# Nanobody substitutions against a YdhG-like domain-containing protein

Target, a YdhG-like domain-containing protein: MAPFETVEAYLSALSGPSRDAVERLRATILAELPGAEERISYGIPAFFVDGRVAMYVAGWKGHVSVYPIPEGDEAYAAETAPYVAGRGTLKFPLSAPLPLELVARTARLHLNRVRGTGQPAG

Starting nanobody (VHH), numbered sequentially along the chain: QVQLVESGGGLVRTGGSLRLSCAASGSTLRISEVKWYRQAPGLQREWIATIGVIGDMDYASSVEGRFTGSRENEETVYLYLNNLEPEDTAVYYCEVESATYQATYWGQGTQVTVSS

Predicted starting complex, target first:
């Protein structure tokens, strides 16, 4: 199977529940990342701000995931703790409501990181 | 039909090194989370490493600093075992959770034996 070239092609290949969840994550993230460019990277949707990757999402059989985990305050760390998988992944089970407010905060933290470095878009 | 095969095990002396492979045909590894486990005789299967989708790595404390995972290509992932000790003797398995096929696969395992 050839790599997907667009986020739309990626989404079309997902099962219904996984597709629905990734679409909701996508919409939530795009609302927080004004002007973001969507690409496929590592075979999954990636969101670029000012030429730099802010975050990735992926759909799986029983969950959706977000990469990487940003640095946040103590409250953020506590709120994300149930979803942490390894060092860089937040996993959200499809059997429970998606914590979209937490996803939005995650996107805002990545936006701050990308723009807070002061590095110009390439 | 997906076939997942571990290889690269063998007999090695204490302090030696091996490179294990986890190989699968098709697109199985393209979008995947690969975990390595091992099982010594009479013990429960132990998680030892995870190679994440974007190349992030996580290791059990028992192997951190000695074992390193890497993705070679769309069909192969490696686990490098360095500074091996007799306690590392086990059958090593990879587990692949594939987003492409939305399924989880296990290999048959590869034996690692570390002699003093």
């Amino acid at each position: 199977m050839a790599p997907f070239e667009t986020v739309e092609a990626y989404l079309s290949a997902l099962s219904g529940p996984s597709r629905d969840a990734v679409e909701r994550l996508r919409a939530t993230i795009l609302a927080e990342l004004p002007g973001a460019e969507e690409r496929i990277s590592y075979g999954i949707p990636a969101f670029f701000v000012d030429g730099r990757v802010a975050m990735y999402v992926a759909g799986w059989k029983g969950h959706v995931s977000v990469y990487p985990i940003p640095e946040g305050d103590e409250a953020y760390a506590a709120e994300t703790a149930p979803y942490v998988a390894g060092r860089g992944t937040l996993k959200f089970p499809l059997s429970a409501p998606l914590p979209l407010e937490l996803v939005a905060r995650t996107a805002r933290l990545h936006l701050n990181r990308v723009r807070g470095t002061g590095q110009p878009a390439g | 039909q997906v076939q997942l095969v571990e290889s690269g095990g063998g007999l090695v002396r204490t302090g030696g090194s091996l490179r294990l492979s986890c190989a699968a045909s098709g697109s199985t590894l393209r979008i995947s989370e690969v975990k390595w486990y091992r099982q010594a005789p009479g013990l429960q299967r132990e998680w030892i490493a995870t190679i994440g989708v974007i190349g992030d790595m996580d290791y059990a404390s028992s192997v951190e600093g000695r074992f390193t995972g890497s993705r070679e290509n769309e069909e192969t992932v490696y686990l490098y075992l360095n500074n091996l000790e007799p306690e590392d003797t086990a059958v090593y398995y990879c587990e692949v959770e594939s987003a492409t096929y939305q399924a989880t696969y296990w290999g048959q395992g590869t034996q690692v034996t570390v002699s003093s």

All structures and outcomes on this page are computed predictions, not measurements.

## Trial 1: E97H

Under the E97H variant, interaction with the target is predicted to be strongly disfavoured. Glu97, in the binder's CDR3, lies against target Trp60, and with histidine there the nanobody has no reliable placement. Losing the negative charge or adding a rigid ring could be responsible. Glu97 stays.

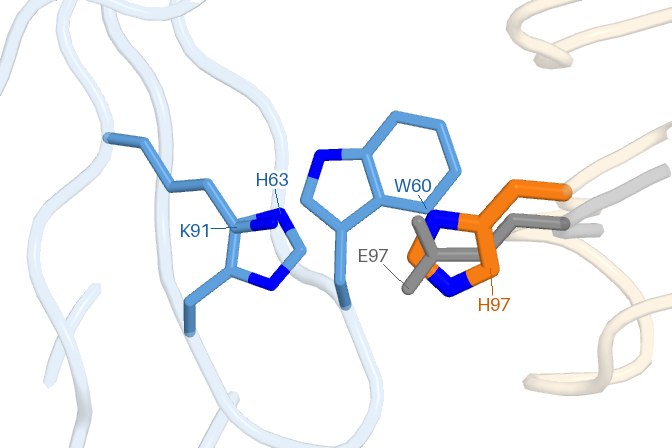
E97H, with the old side chain in gray, the new one in orange, and target Trp60, His63 and Lys91 in blue. Each close-up shows one of several predicted models, with close polar atoms joined by dashes; a bond that most other predictions lack is treated as absent in the text.

## Trial 2: M57D

Introduced into the best design so far, M57D produces a large loss in predicted binding. Met57 in CDR2 only grazes target Arg87, yet the aspartate variant cannot be docked with confidence. So faint a contact does not explain the loss. Met57 is retained.

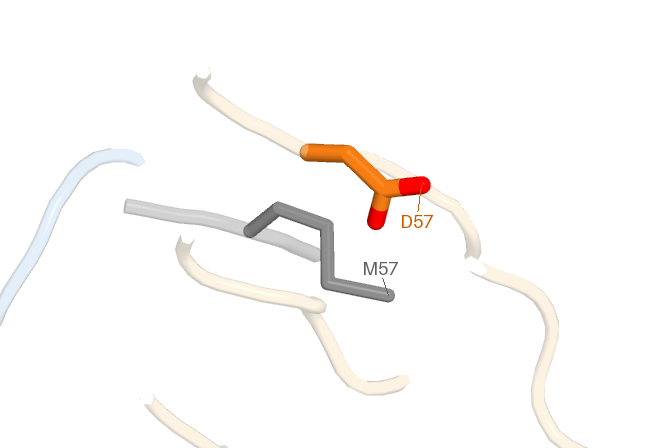
M57D, with no target residue near enough to be drawn.

## Trial 3: I31Y

The predicted effect of I31Y is that binding gets weaker. Ile31 in CDR1 rests on target Gly43, while tyrosine also reaches Ala2, Pro3 and Tyr42. The nanobody shifts, gaining contacts with target Thr89 and Phe4, but binder Arg30 lets go of target Met1 and Pro3, and binder Glu33 loses its salt bridge to target Lys91. The bigger ring seems to displace more than it contributes, and Ile31 stays.

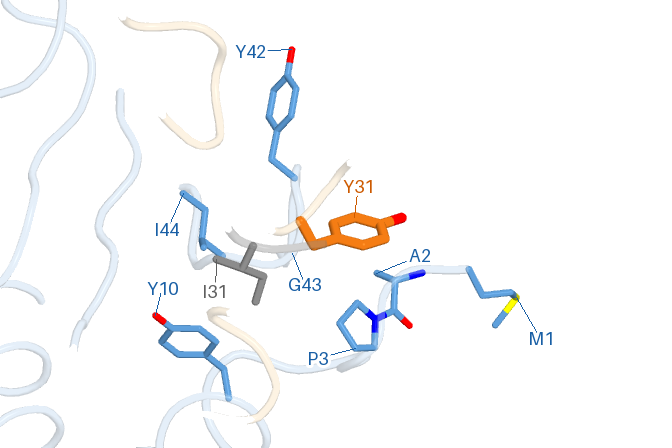
I31Y among target residues including Ala2, Pro3, Tyr42 and Gly43.

## Trial 4: E33Q

The takeaway for E33Q is that modelled binding deteriorates. Glu33 in CDR1 pairs with target Lys91, whereas the similarly sized but neutral glutamine finds no lasting partner. Binder Ile54 gains contact with target Pro68, but hydrogen bonds to the backbone of target Met1 disappear. The negative charge probably matters, and Glu33 is kept.

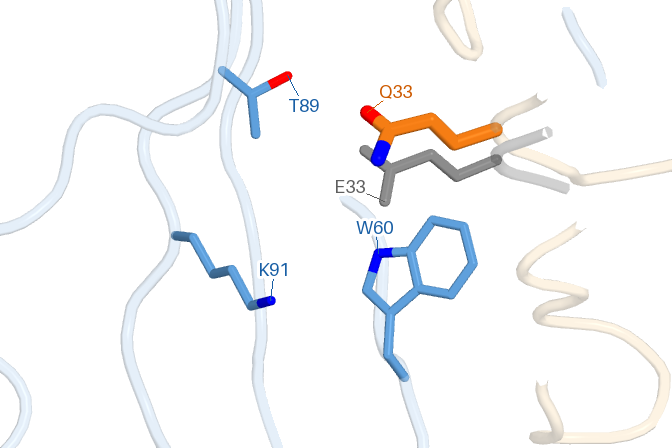
E33Q beside target Trp60, Thr89 and Lys91.

## Trial 5: I54K

With I54K, the interaction is expected to be heavily disfavoured. Ile54 in CDR2 nestles among target Tyr42, Tyr56 and Tyr67, and the lysine variant has no dependable binding mode. These aromatic rings plausibly suit isoleucine's compact, nonpolar shape better than a long, charged chain. Ile54 remains.

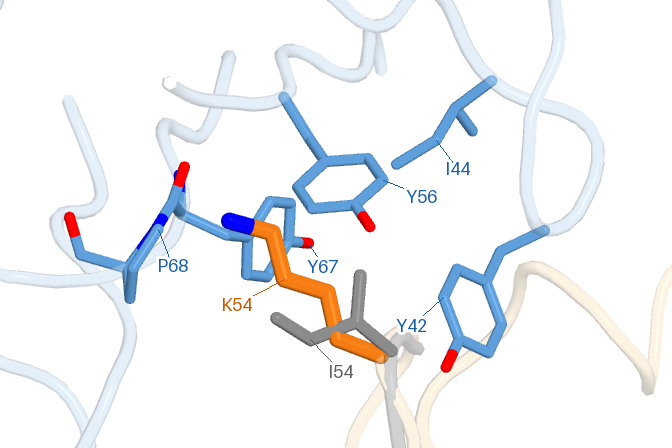
I54K laid onto the earlier design's pose, with target Tyr42, Ile44, Tyr56, Tyr67 and Pro68.

## Trial 6: I54L

In the best design so far, I54L produces a steep loss in computed binding. Isoleucine's fit among the target tyrosines gives way to an uncertain complex, although leucine has the same size and similar hydrophobicity. This suggests that the position of the branch matters, for either packing or loop shape. Ile54 is kept.

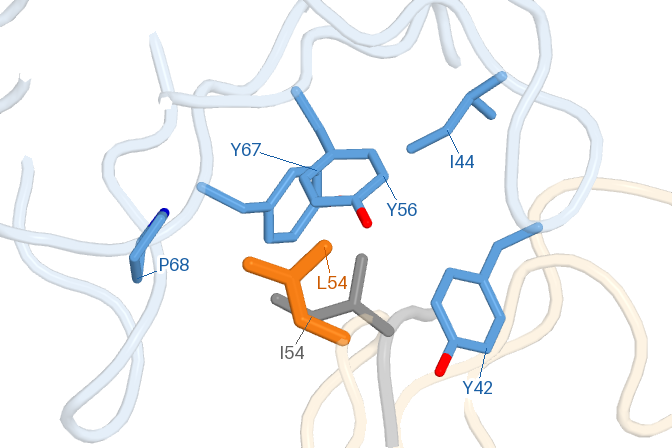
I54L with target Tyr42, Ile44, Tyr56, Tyr67 and Pro68.

## Trial 7: S98A

The expected effect of S98A is that binding gets much weaker. Ser98 in CDR3 makes only glancing contact with target Trp60, but without its hydroxyl the nanobody cannot be placed reliably. The contacts do not account for this, though the hydroxyl might help shape the loop. Ser98 stays.

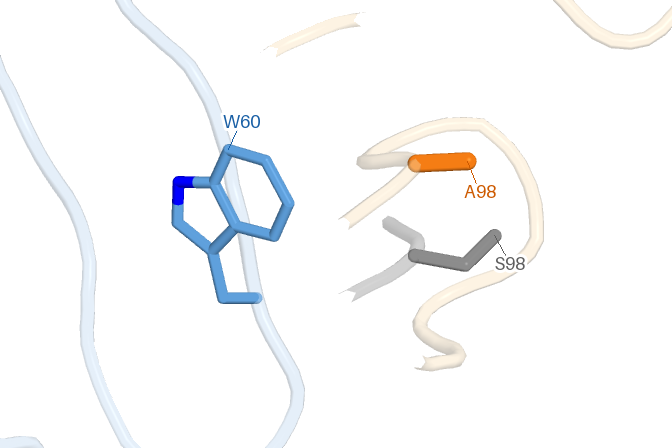
S98A next to target Trp60.

## Trial 8: Q102R

For Q102R, the takeaway is that predicted binding deteriorates sharply. Gln102 in CDR3 hydrogen-bonds to the backbone of target Trp60 and leans on target Lys61. Arginine yields no convincing complex, perhaps because it cannot reproduce the amide's fit and brings positive charge close to that lysine. Gln102 is retained.

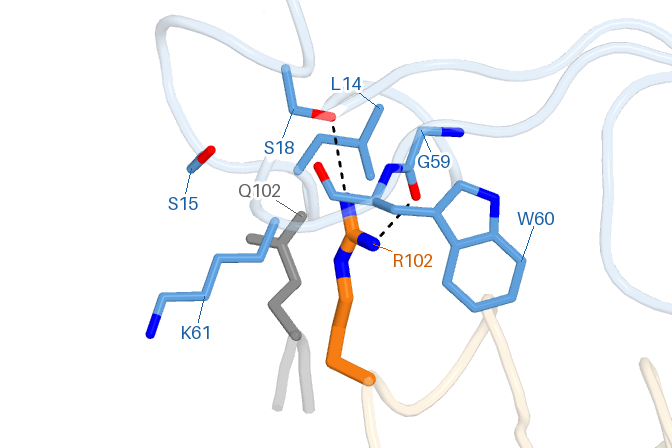
Q102R with target Leu14, Ser15, Ser18, Gly59, Trp60 and Lys61.

## Trial 9: A99L

Under A99L, the modelled interaction is strongly disfavoured. Ala99 in CDR3 sits against target Trp60, and leucine keeps that contact while reaching target Tyr10. However, binder Ser27 loses its hydrogen bond to target Met1, and binder Glu33 its salt bridge to target Lys91. The site appears too tight to take extra bulk without disturbing other contacts, and leucine is dropped.

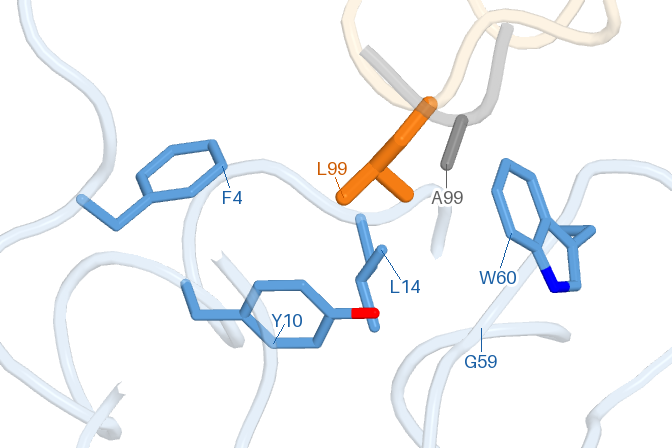
A99L among target Phe4, Tyr10, Leu14, Gly59 and Trp60.

## Trial 10: S98F

Added to the best design so far, S98F produces a loss in predicted binding. Like serine, phenylalanine merely brushes target Trp60. Binder Thr100 gains contact with target Phe4, while binder Arg30 loses its hydrogen bond to target Met1. Taken with S98A, this hints that the hydroxyl matters more than size, and Ser98 remains.

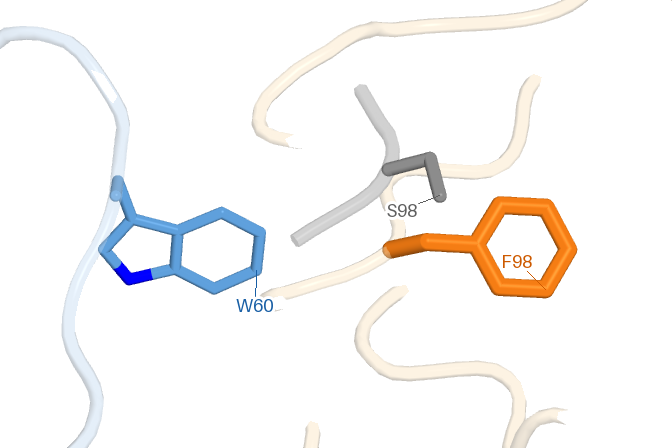
S98F next to target Trp60.

## Trial 11: S27Y

The computed effect of S27Y is that binding gets far weaker. Ser27 in CDR1 hydrogen-bonds to the backbone of target Met1, and with tyrosine the nanobody's position becomes uncertain. The bulky ring may be hard to accommodate in this part of the loop. Ser27 stays.

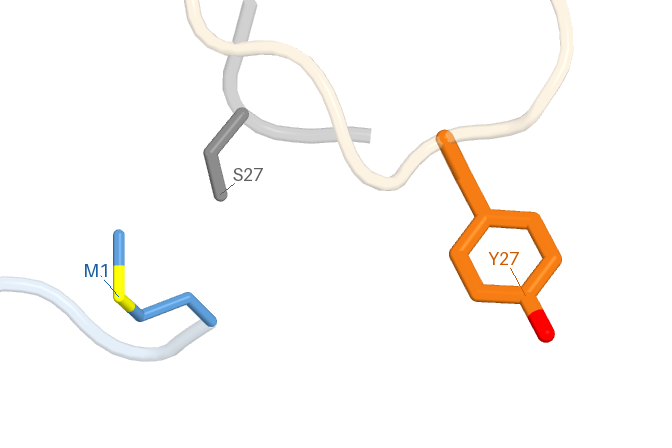
S27Y superimposed on the earlier design's pose, with target Met1.

## Trial 12: Q102G

The takeaway for Q102G is that predicted binding deteriorates greatly. Glycine removes the side chain that meets target Trp60 and Lys61, and no trustworthy complex emerges. Since both enlarging and removing it fare badly, glutamine's reach and hydrogen bonding seem important. The starting design is still the best design so far.

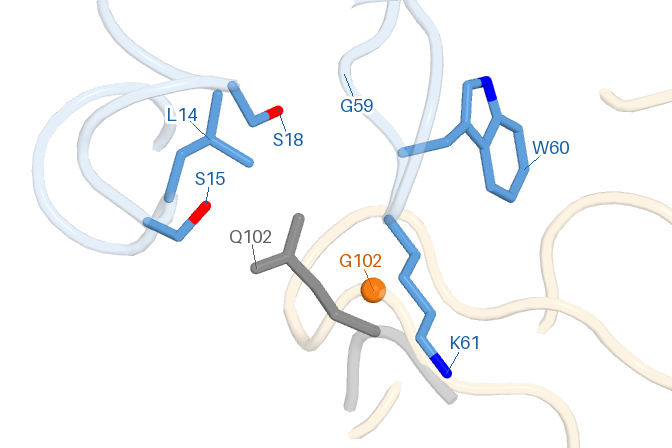
Q102G with target Leu14, Ser15, Ser18, Gly59, Trp60 and Lys61.

## Trial 13: G52N

Under the G52N variant, interaction with the target is predicted to be favoured. Gly52 in CDR2 has no persistent contact, whereas asparagine lies against target Tyr67 and hydrogen-bonds to target Thr89. Filling this space with a polar side chain apparently outweighs the contact that binder Val53 loses with target Trp60. G52N is carried forward.

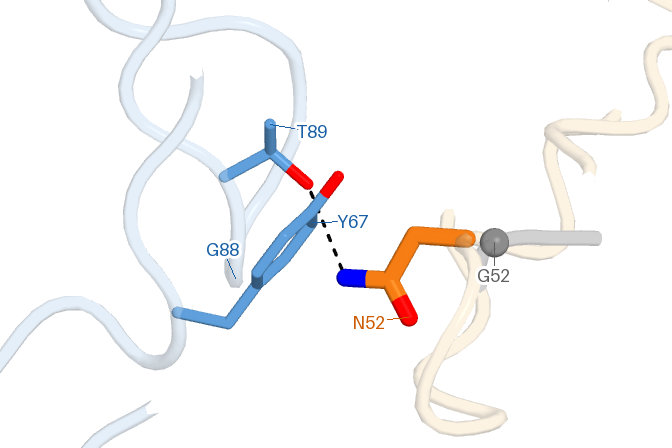
G52N beside target Tyr67, Gly88 and Thr89.

## Trial 14: N52I

Introduced into the best design so far, N52I produces a loss in modelled binding. Isoleucine touches target Tyr67 and Gly88 but cannot keep the hydrogen bond to Thr89. The nanobody shifts and CDR1 changes partners: binder Glu33, for example, trades its salt bridge with target Lys91 for a hydrogen bond to target Tyr67. Asparagine's amide may help set the orientation, and Asn52 is kept.

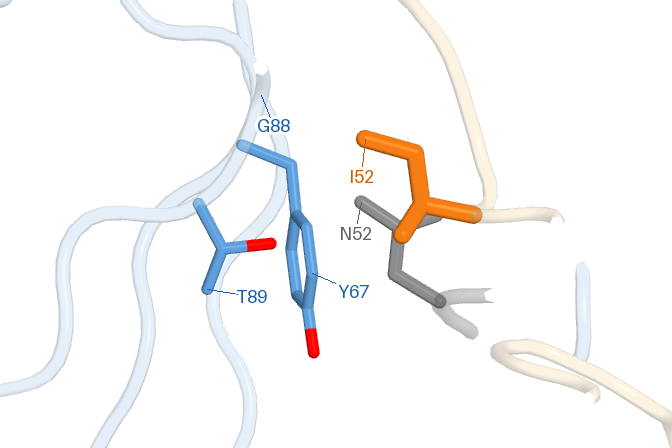
N52I beside target Tyr67, Gly88 and Thr89.

## Trial 15: A99S

The predicted effect of A99S is that binding gets stronger. Serine preserves alanine's contact with target Trp60 and adds a hydrogen bond to the backbone of target Gly59. Binder Gln102 also bonds to that backbone, and binder Val53 returns to Trp60. Unlike leucine, serine seems small enough to fit while satisfying a nearby polar group. A99S joins G52N in the best design so far.

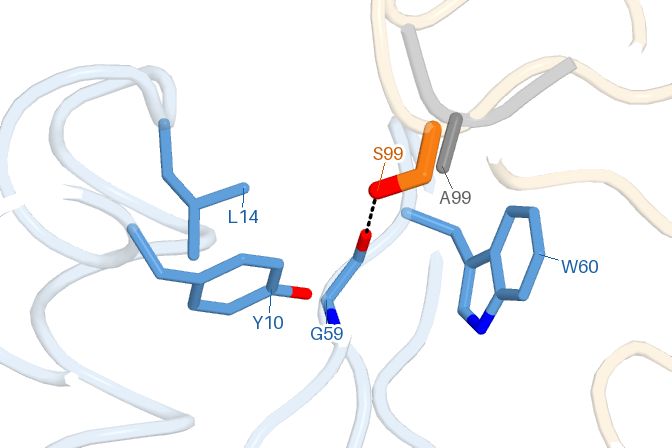
A99S among target Tyr10, Leu14, Gly59 and Trp60.

## Trial 16: D56W

For D56W, the takeaway is that computed binding holds roughly steady. Asp56 in CDR2 scarcely reaches target Gly88, while tryptophan spreads over target Pro68, Arg87 and Gly88. Binder Asp58 loses its salt bridge to Arg87, however, so the gain and loss may cancel. Asp56 stays.

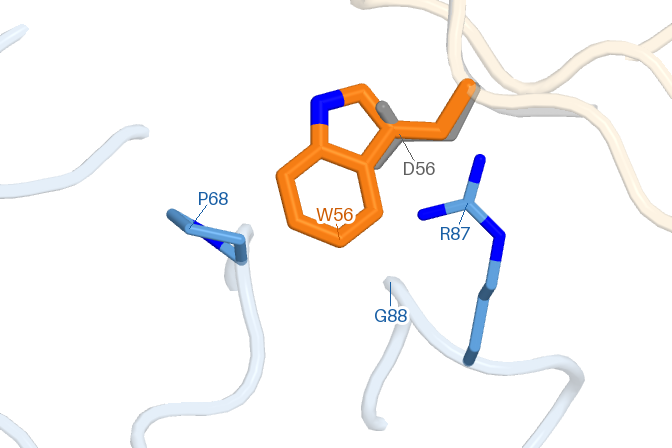
D56W with target Pro68, Arg87 and Gly88.

## Trial 17: R30G

With R30G, the interaction is expected to be disfavoured. Arg30 in CDR1 rests against target Pro3, and glycine keeps no stable contact. A new salt bridge between binder Glu97 and target Lys91 apparently does not make up for the lost packing, or perhaps for a looser loop. Arg30 is retained.

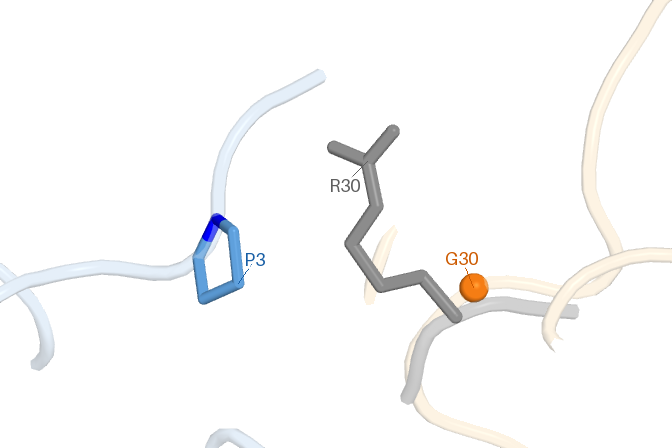
R30G next to target Pro3.

## The final design and what the target favours

The best design overall is G52N/A99S, predicted to bind far better than the start: QVQLVESGGGLVRTGGSLRLSCAASGSTLRISEVKWYRQAPGLQREWIATINVIGDMDYASSVEGRFTGSRENEETVYLYLNNLEPEDTAVYYCEVESSTYQATYWGQGTQVTVSS

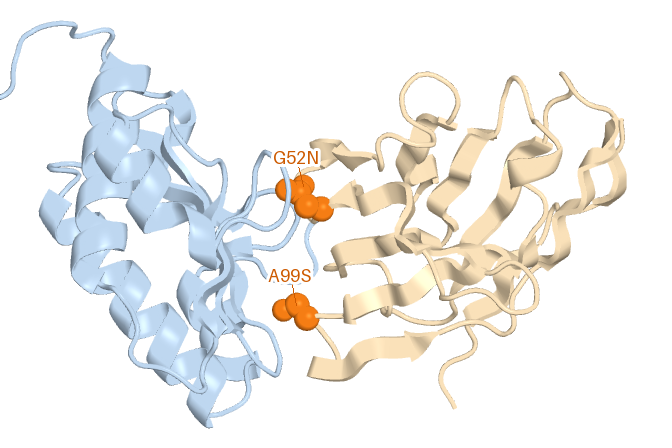
The final complex, with the target in pale blue, the binder in pale orange and the G52N/A99S side chains as orange spheres.

The confidently modelled interface centres on the target's aromatic residues. Binder Val53 meets target Ile44, Trp60 and Tyr67, and binder Ile54 sits among target Tyr42, Tyr56 and Tyr67. The predictions favour isoleucine at position 54, even over leucine. They also favour keeping binder Arg30 against target Pro3 and binder Ile31 against target Phe4 and Gly43.

Around this core, they favour polar side chains of the appropriate reach: binder Asn52 for target Thr89, binder Ser99 for the backbone of target Gly59, and binder Gln102 for that backbone and target Ser15. The binder's Glu97 and Ser98, near target Trp60, are best left in place. Acidic residues meet the target's positive charges, with binder Glu33 pairing with Lys91, and binder Asp58 and framework Glu64 with Arg87, although only Glu33 among these is tested by substitution.

The predictions argue against extra bulk at binder positions 27, 31 and 99, positive charge at 54 and 102, glycine at 30 and 102, and aspartate at 57. Added packing brings no predicted gain where it costs a salt bridge. What they reward is a small polar addition that makes a new hydrogen bond while leaving the existing fit largely intact.